# Sequence changes in a minibinder against ribosome-binding factor A

The target is ribosome-binding factor A from a Chloroflexota bacterium.

Target sequence: MTRRTKQVGALIQKVIAEIVQKKIKNPFLSDYLISITDVDISKDFSSAKIYISYVPHDDEEEKIIDTLQKSEGFFRKELSNEIRLKKIPKLNFILDKTNFNVAKIEKLIKELPNNSESL

Starting binder: NNLKKKLIEHFKIYLRLKRAVKKYPKKASKELKRFYKTAKIIYEEMIKRFPDDPDFIEALKKLAQ

Computed backbone of the complex, before any changes:
């Protein structure tokens, strides 16, 4: 990953997070805290993977992703207003389940020395 | 109201991750460090979610002591 792709990816992550927090008015999404955990932009800037997490976790993951993906045009328009790029990438919203598995988190913490007694 | 309660529970997971990684920075696995990195992003958005509720923000800060 080049310096420019890292810079653009970080900027996209910031702007998308602001749009989700402040500009999306969808009532379904208001029941969640939605966070952008990573952005992976292609070398030619034609596409970007937008990794999202949400709290609380429930069985609505598909609807959350669909709602965000149907708003791709709105996200791309807002990006064009905030960032001066030759082309605005296509956006693919992908669920990041990293923090959904509390049991695995607890197991990894317990594998550290003396940590099970300090909890 | 229900969202705030669930956010506080998630914040407690973040605190356990933070304490574990900070206590054992060389022994914490790459996977555990990734859990911490992701949880930190979520926590930073959580503080901003209810800007008009200082009691919620203060509750998070007290848990973090």
């Amino acid at each position: 990953m080049t310096r420019r792709t890292k810079q653009v990816g970080a900027l996209i992550q910031k702007v998308i997070a602001e749009i989700v927090q402040k500009k999306i008015k969808n009532p379904f999404l208001s029941d969640y805290l939605i966070s952008i955990t990573d952005v992976d932009i292609s070398k030619d800037f034609s596409s970007a993977k937008i990794y999202i997490s949400y709290v609380p976790h429930d069985d609505e993951e598909e609807k959350i992703i669909d709602t965000l993906q149907k708003s791709e045009g709105f996200f791309r328009k807002e990006l064009s207003n905030e960032i001066r790029l030759k082309k605005i990438p296509k956006l693919n919203f992908i669920l990041d389940k990293t923090n959904f598995n509390v049991a695995k988190i607890e197991k990894l913490i317990k594998e550290l020395p003396n940590n099970s007694e300090s909890l | 109201n229900n969202l705030k309660k669930k956010l506080i529970e998630h914040f407690k997971i973040y605190l356990r991750l933070k304490r574990a990684v900070k206590k054992y920075p060389k022994k914490a696995s790459k996977e555990l460090k990734r859990f911490y990195k992701t949880a930190k992003i979520i926590y930073e958005e959580m503080i901003k979610r209810f800007p008009d509720d200082p009691d919620f923000i203060e509750a998070l800060k007290k848990l973090a002591q």

Nothing here is measured: all structures and effects on binding are a model's predictions.

1. A28G is predicted to be strongly deleterious relative to the starting design. A28 sits in the loop between the binder's first two helices and only grazes target L112, yet with glycine the model cannot place the binder reliably. So slight a contact hardly explains this; glycine may make the loop too flexible.

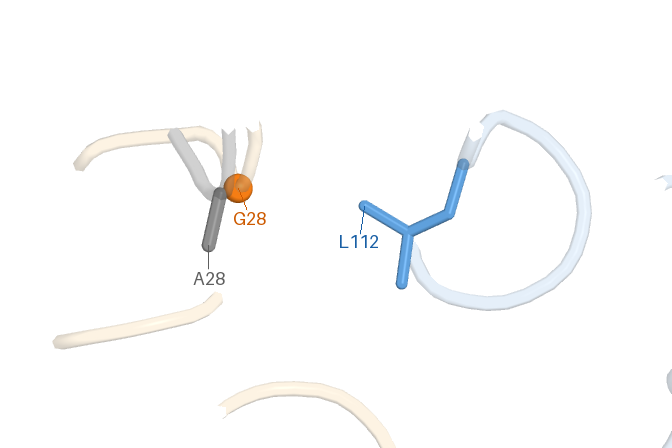
A28G beside target L112, with the old side chain in gray, the new one in orange and target residues in blue. Only one of the repeated predictions is pictured each time, with dashes for its possible hydrogen bonds; the text follows the consensus of the predictions, so the two can differ.

2. Y24F comes out neutral in silico. In the loop, phenylalanine keeps the tyrosine's packing against target L112 and P113, but loses the contact with N115 and the hydrogen bond to the P113 backbone. Binder F35 and A39 also lose contacts with target N99. The hydroxyl appears dispensable, and the starting design remains the current lead.

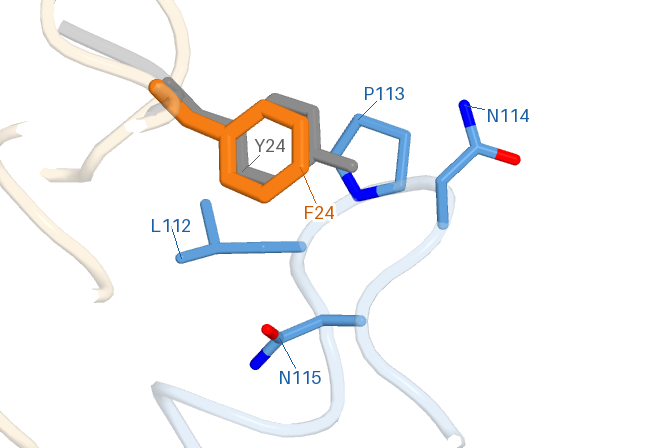
Y24F with target L112, P113, N114 and N115.

3. F35M is predicted to be beneficial and becomes the current lead. From helix 2, methionine covers target T98, K104, I105 and L108 as the ring did, though the helix lets go of target N99 and binder L32 leaves target L112. On helix 1, I13 and L17 now reach target F100, and R16 reaches target I109. A flexible side chain may let both helices settle more comfortably.

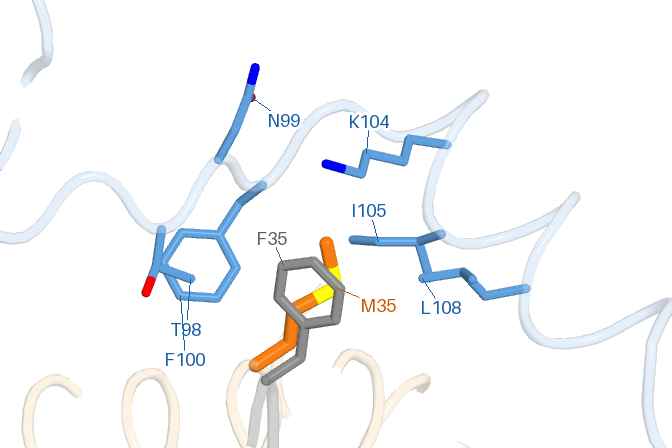
F35M among target T98, N99, K104, I105 and L108.

4. A28Y+I42R underperforms the current lead by a wide margin in silico. Before the changes, A28 brushes target L112 and I42, on helix 2, rests against target F100; afterwards no dependable complex emerges. A bulky ring in the loop or a charge at a hydrophobic contact could each be responsible.

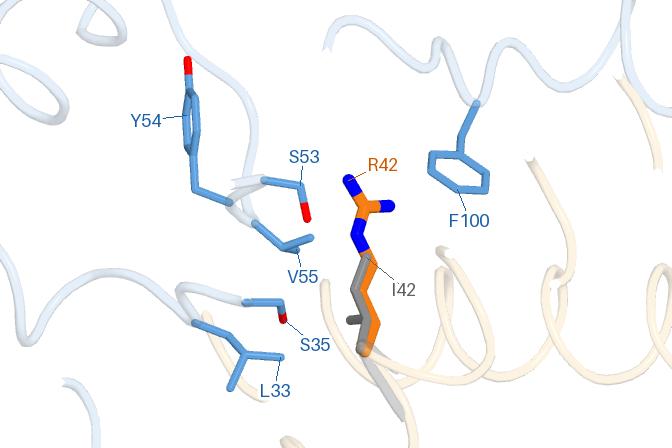
I42R near target L33, S35, V55 and F100.

5. For E31W+I42L the prediction is strongly deleterious. E31, on helix 2, forms a salt bridge with target K104 and lies against L108, and tryptophan cannot supply that charge pair. Leucine keeps position 42 hydrophobic but alters the shape offered to target F100. The mutant's binding mode is uncertain, and neither change can be singled out.

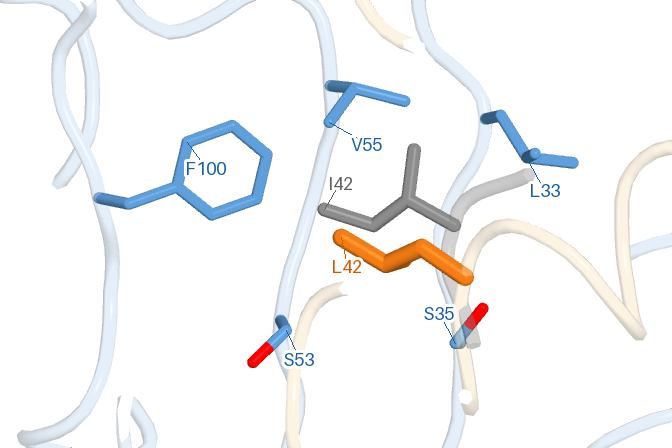
I42L with target L33, S53, V55 and F100.

6. L17W+E45V underperforms badly in silico. In the current lead, L17 on helix 1 fits against target F100 and I105, while E45 on helix 2 leans on target L33. The mutant has no trustworthy placement. Tryptophan may be too large for its site, or the β-branched valine may suit helix 2 poorly.

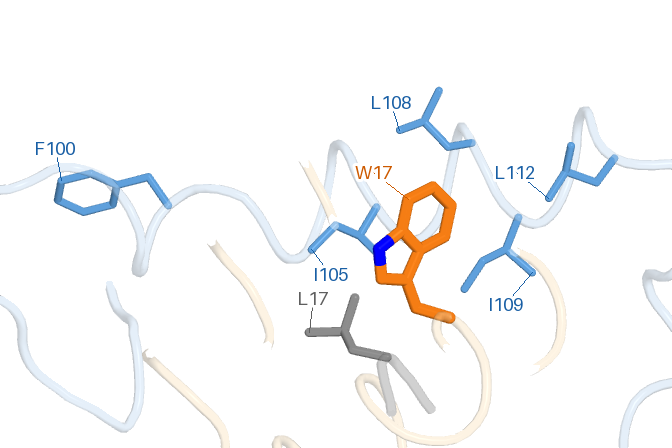
L17W facing target F100, I105, L108 and I109.

7. I42F is predicted to be strongly deleterious. Where isoleucine touches target F100, the ring lies instead across target L33, S35, S53, Y54 and V55, and binder R16 loses its packing against target I109. The broader footprint does not help, perhaps because the ring props the binder away from the target's helix. Isoleucine stays.

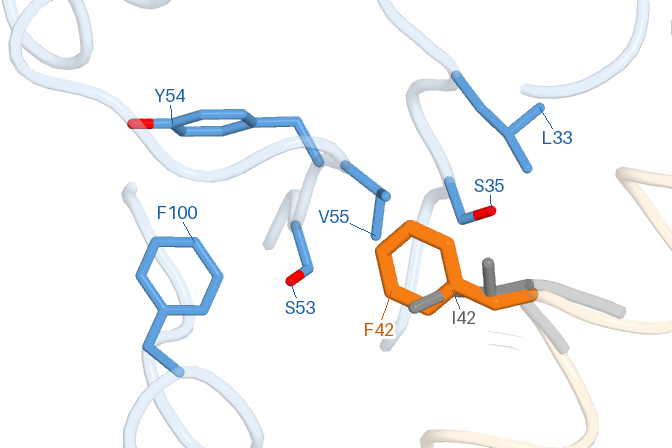
I42F with target L33, S35, S53, Y54, V55 and F100.

8. K6H+I8L outperforms the current lead in silico, and both changes are carried forward. Both lie on helix 1: histidine meets target P56 just as lysine did, and position 8 has no lasting target contact with either residue. The contacts do not explain the gain. A ring against proline and leucine's greater helix propensity are both plausible contributors.

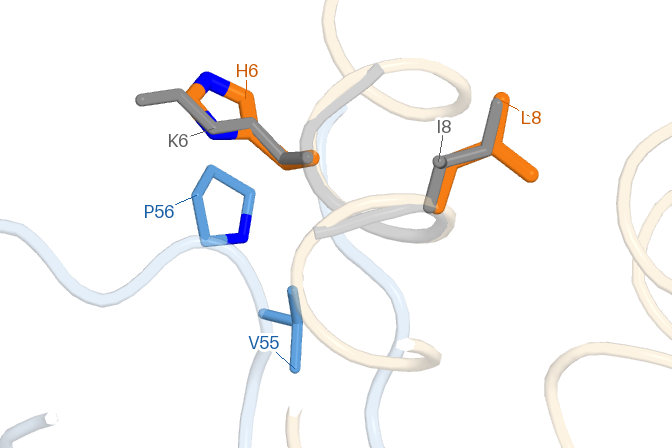
K6H+I8L with target V55 and P56.

9. With L7D+E45Y, the model predicts a severely deleterious effect. L7 on helix 1 sits on the hydrophobic patch of target L33 and V55, and E45 now lies against target L33 and S35. No convincing complex is found for the mutant. Burying aspartate in that patch would probably be costly, though the tyrosine's bulk may also matter.

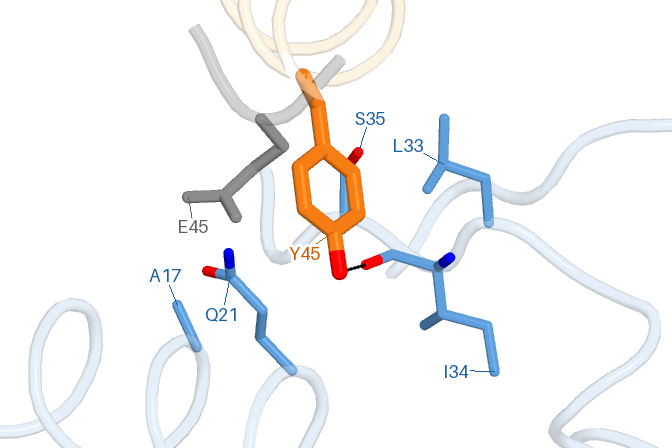
E45Y near target Q21, L33 and S35.

10. I13K+A20H+E45Y+K48G greatly underperforms in silico, with no well-defined binding mode. On helix 1, it puts polar residues where I13 meets target F100 and A20 meets target I109. On helix 2, it sets a ring beside target L33 and S35, and a helix-weakening glycine at K48, whose backbone hydrogen-bonds to target Q21. E45Y is shared with the previous mutant, but neither isolates it.

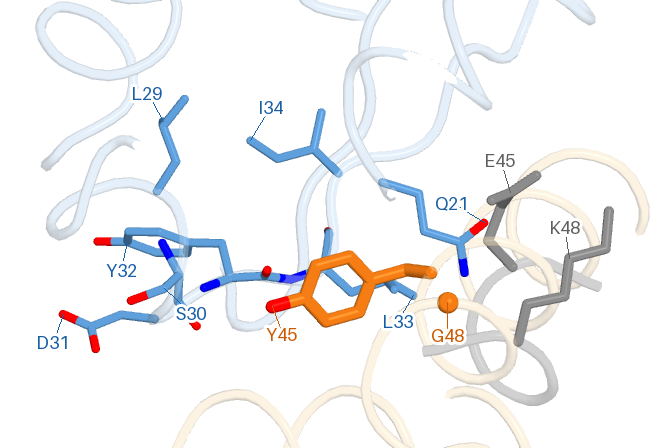
E45Y+K48G laid onto the earlier design's pose, with target Q21, S30, Y32 and L33.

11. L3V is predicted to be deleterious. Near the start of helix 1, leucine rests on target Y32, whereas valine contacts target D31. Binder H10 loses target V55, although R49 gains a hydrogen bond to the backbone of target Y32. Leucine's longer reach to the aromatic residue seems worth more than that bond, and L3 is kept.

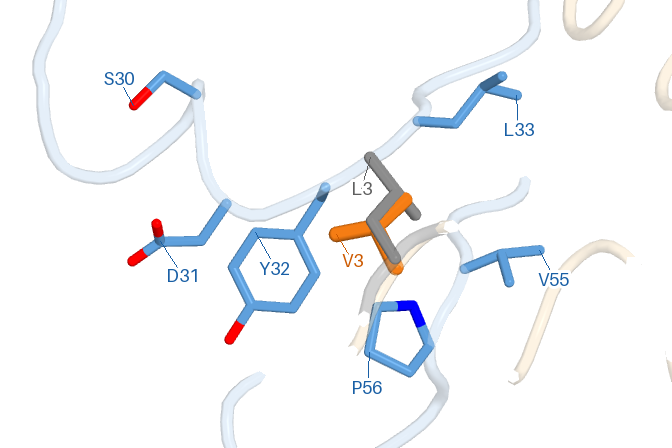
L3V beside target D31, Y32 and V55.

12. H6R+A39I proves strongly deleterious in the prediction. In the current lead, H6 lies against target P56 and A39, on helix 2, against target F100; the mutant cannot be positioned with any certainty. Isoleucine may crowd a spot suited to a small residue, or arginine may be a poorer partner for the proline.

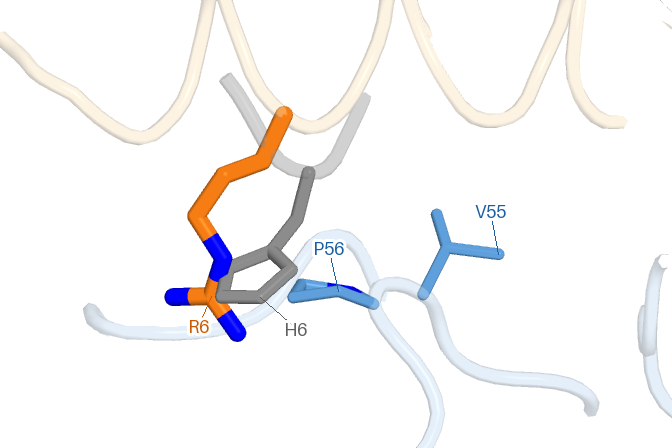
H6R next to target V55 and P56.

13. E45D outperforms the current lead in silico and replaces it. Glutamate simply lies against target L33 and S35, while aspartate keeps the L33 contact and hydrogen-bonds to S35 and Q21. Binder K48 gives up its own bond to Q21, but R49 gains one to the backbone of target Y32, and binder M35 picks up target T98 again. Being one methylene shorter probably brings the carboxylate into better register with this polar spot.

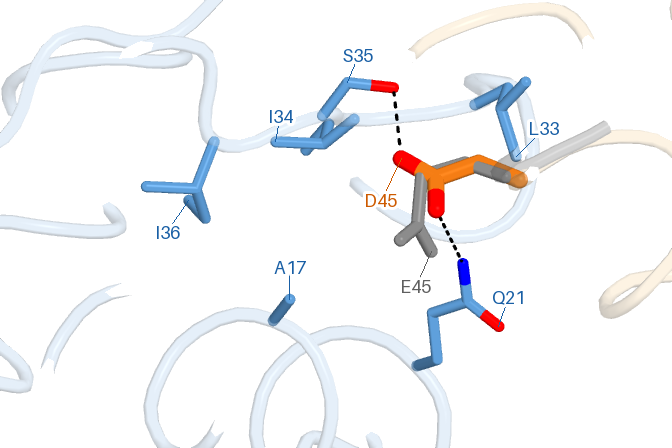
E45D among target Q21, L33, I34 and S35.

14. H10E+R16L+T38V+A39S is predicted to be beneficial, and all four changes are adopted. On helix 1, E10 keeps the histidine's contact with target V55, while L16 trades a salt bridge to target E106 for a glancing touch on I109. On helix 2, V38 extends the threonine's packing from target T37 to T98 and N99, and S39 just reaches N99, where the alanine by now has no steady partner. In the loop, K26 gains packing against target E117 and a main-chain hydrogen bond with S118, and the backbone of binder K27 bonds to target N115. The valine and the better-engaged loop may both help, but no single change can take the credit.

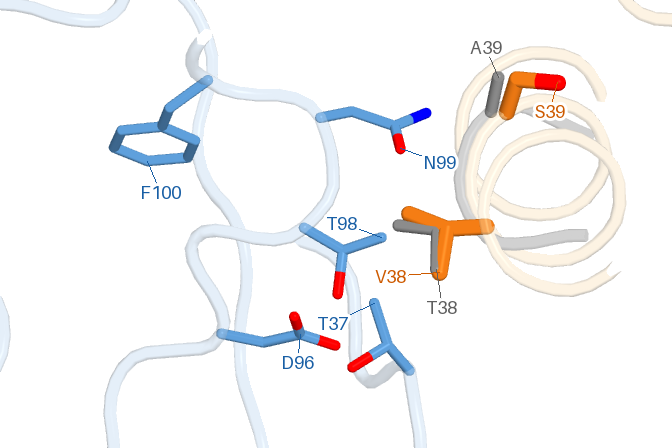
T38V+A39S with target T37, T98, N99 and F100.

15. K27E+K30P is neutral in silico and is not kept. In the loop, K27 lies along target L112, P113 and N115, with hydrogen bonds to P113 and N115; glutamate retains only the packing against P113. Binder K26 also releases target E117 and S118. Position 30 stays clear of the target, near the start of helix 2, where proline is often tolerated. The lost loop contacts may therefore contribute little.

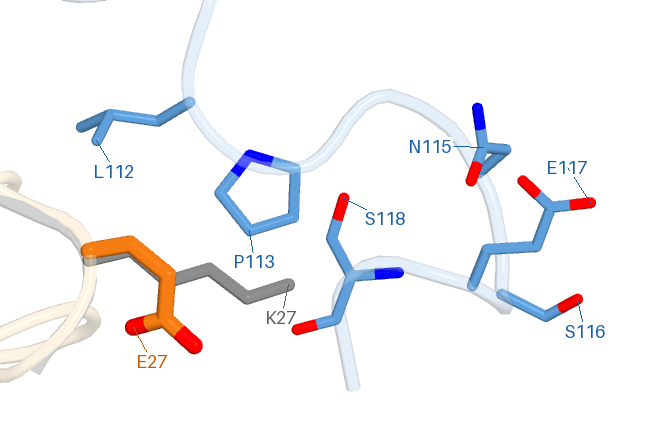
K27E alongside target L112, P113, N115, E117 and S118.

16. M35Y underperforms the current lead in silico. Tyrosine keeps target T98, I105 and L108, but loses the methionine's contact with K104 and its backbone hydrogen bond to N99. Binder L16 gains packing on target I109, while I13, L17 and K26 lose target I105, I109 and E117, respectively. Taken with F35M, this suggests that an aromatic ring here hinders the seating of helix 1.

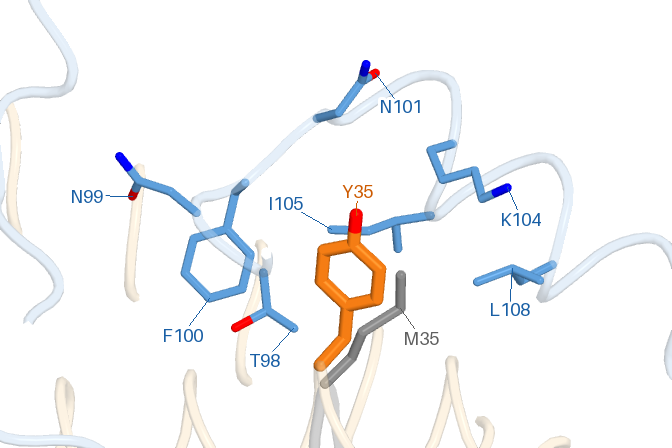
M35Y among target T98, N99, K104, I105 and L108.

The best design overall is mutant 14, which carries K6H+I8L+H10E+R16L+F35M+T38V+A39S+E45D. It far outperforms the starting design in silico, and its interface is predicted with confidence.

Final binder: NNLKKHLLEEFKIYLLLKRAVKKYPKKASKELKRMYKVSKIIYEDMIKRFPDDPDFIEALKKLAQ

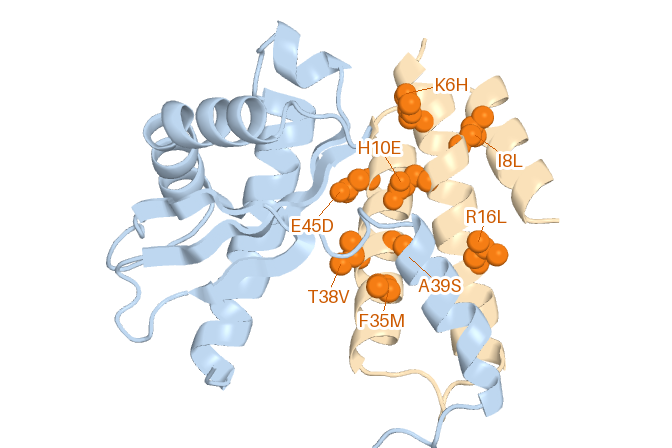
The final complex, with the target in pale blue, the binder in pale orange and side chains that differ from the start as orange spheres.

The predictions favor a binder that covers two largely hydrophobic surfaces. On the target helix bearing V102, I105, L108, I109 and L112, they favor aliphatic side chains at binder I13, L17, A20 and L32, and flexible methionine over an aromatic ring at 35. On the surface formed by target Y32, L33, T37, V55 and P56, they favor leucine over valine at binder position 3, supported by H6, L7, V38 and I41.

Polar contacts complete the modelled interface. The best supported is a short aspartate at binder position 45, beside target S35 and Q21. Binder E31 and R34 pair with target K104 and D96, and binder R49 bonds to the target backbone at S30 and Y32, though none of these is tested alone. The loop appears to need alanine rather than glycine at 28 more than it needs the hydrogen bonds of Y24 or K27.

The predictions argue directly against glycine at binder position 28, phenylalanine at 42, phenylalanine or tyrosine at 35, and valine at 3. Less certainly, because the changes come in combination, they also disfavor charge at 7, 13 and 42 and extra bulk at 17, 20, 28, 31, 39 and 45.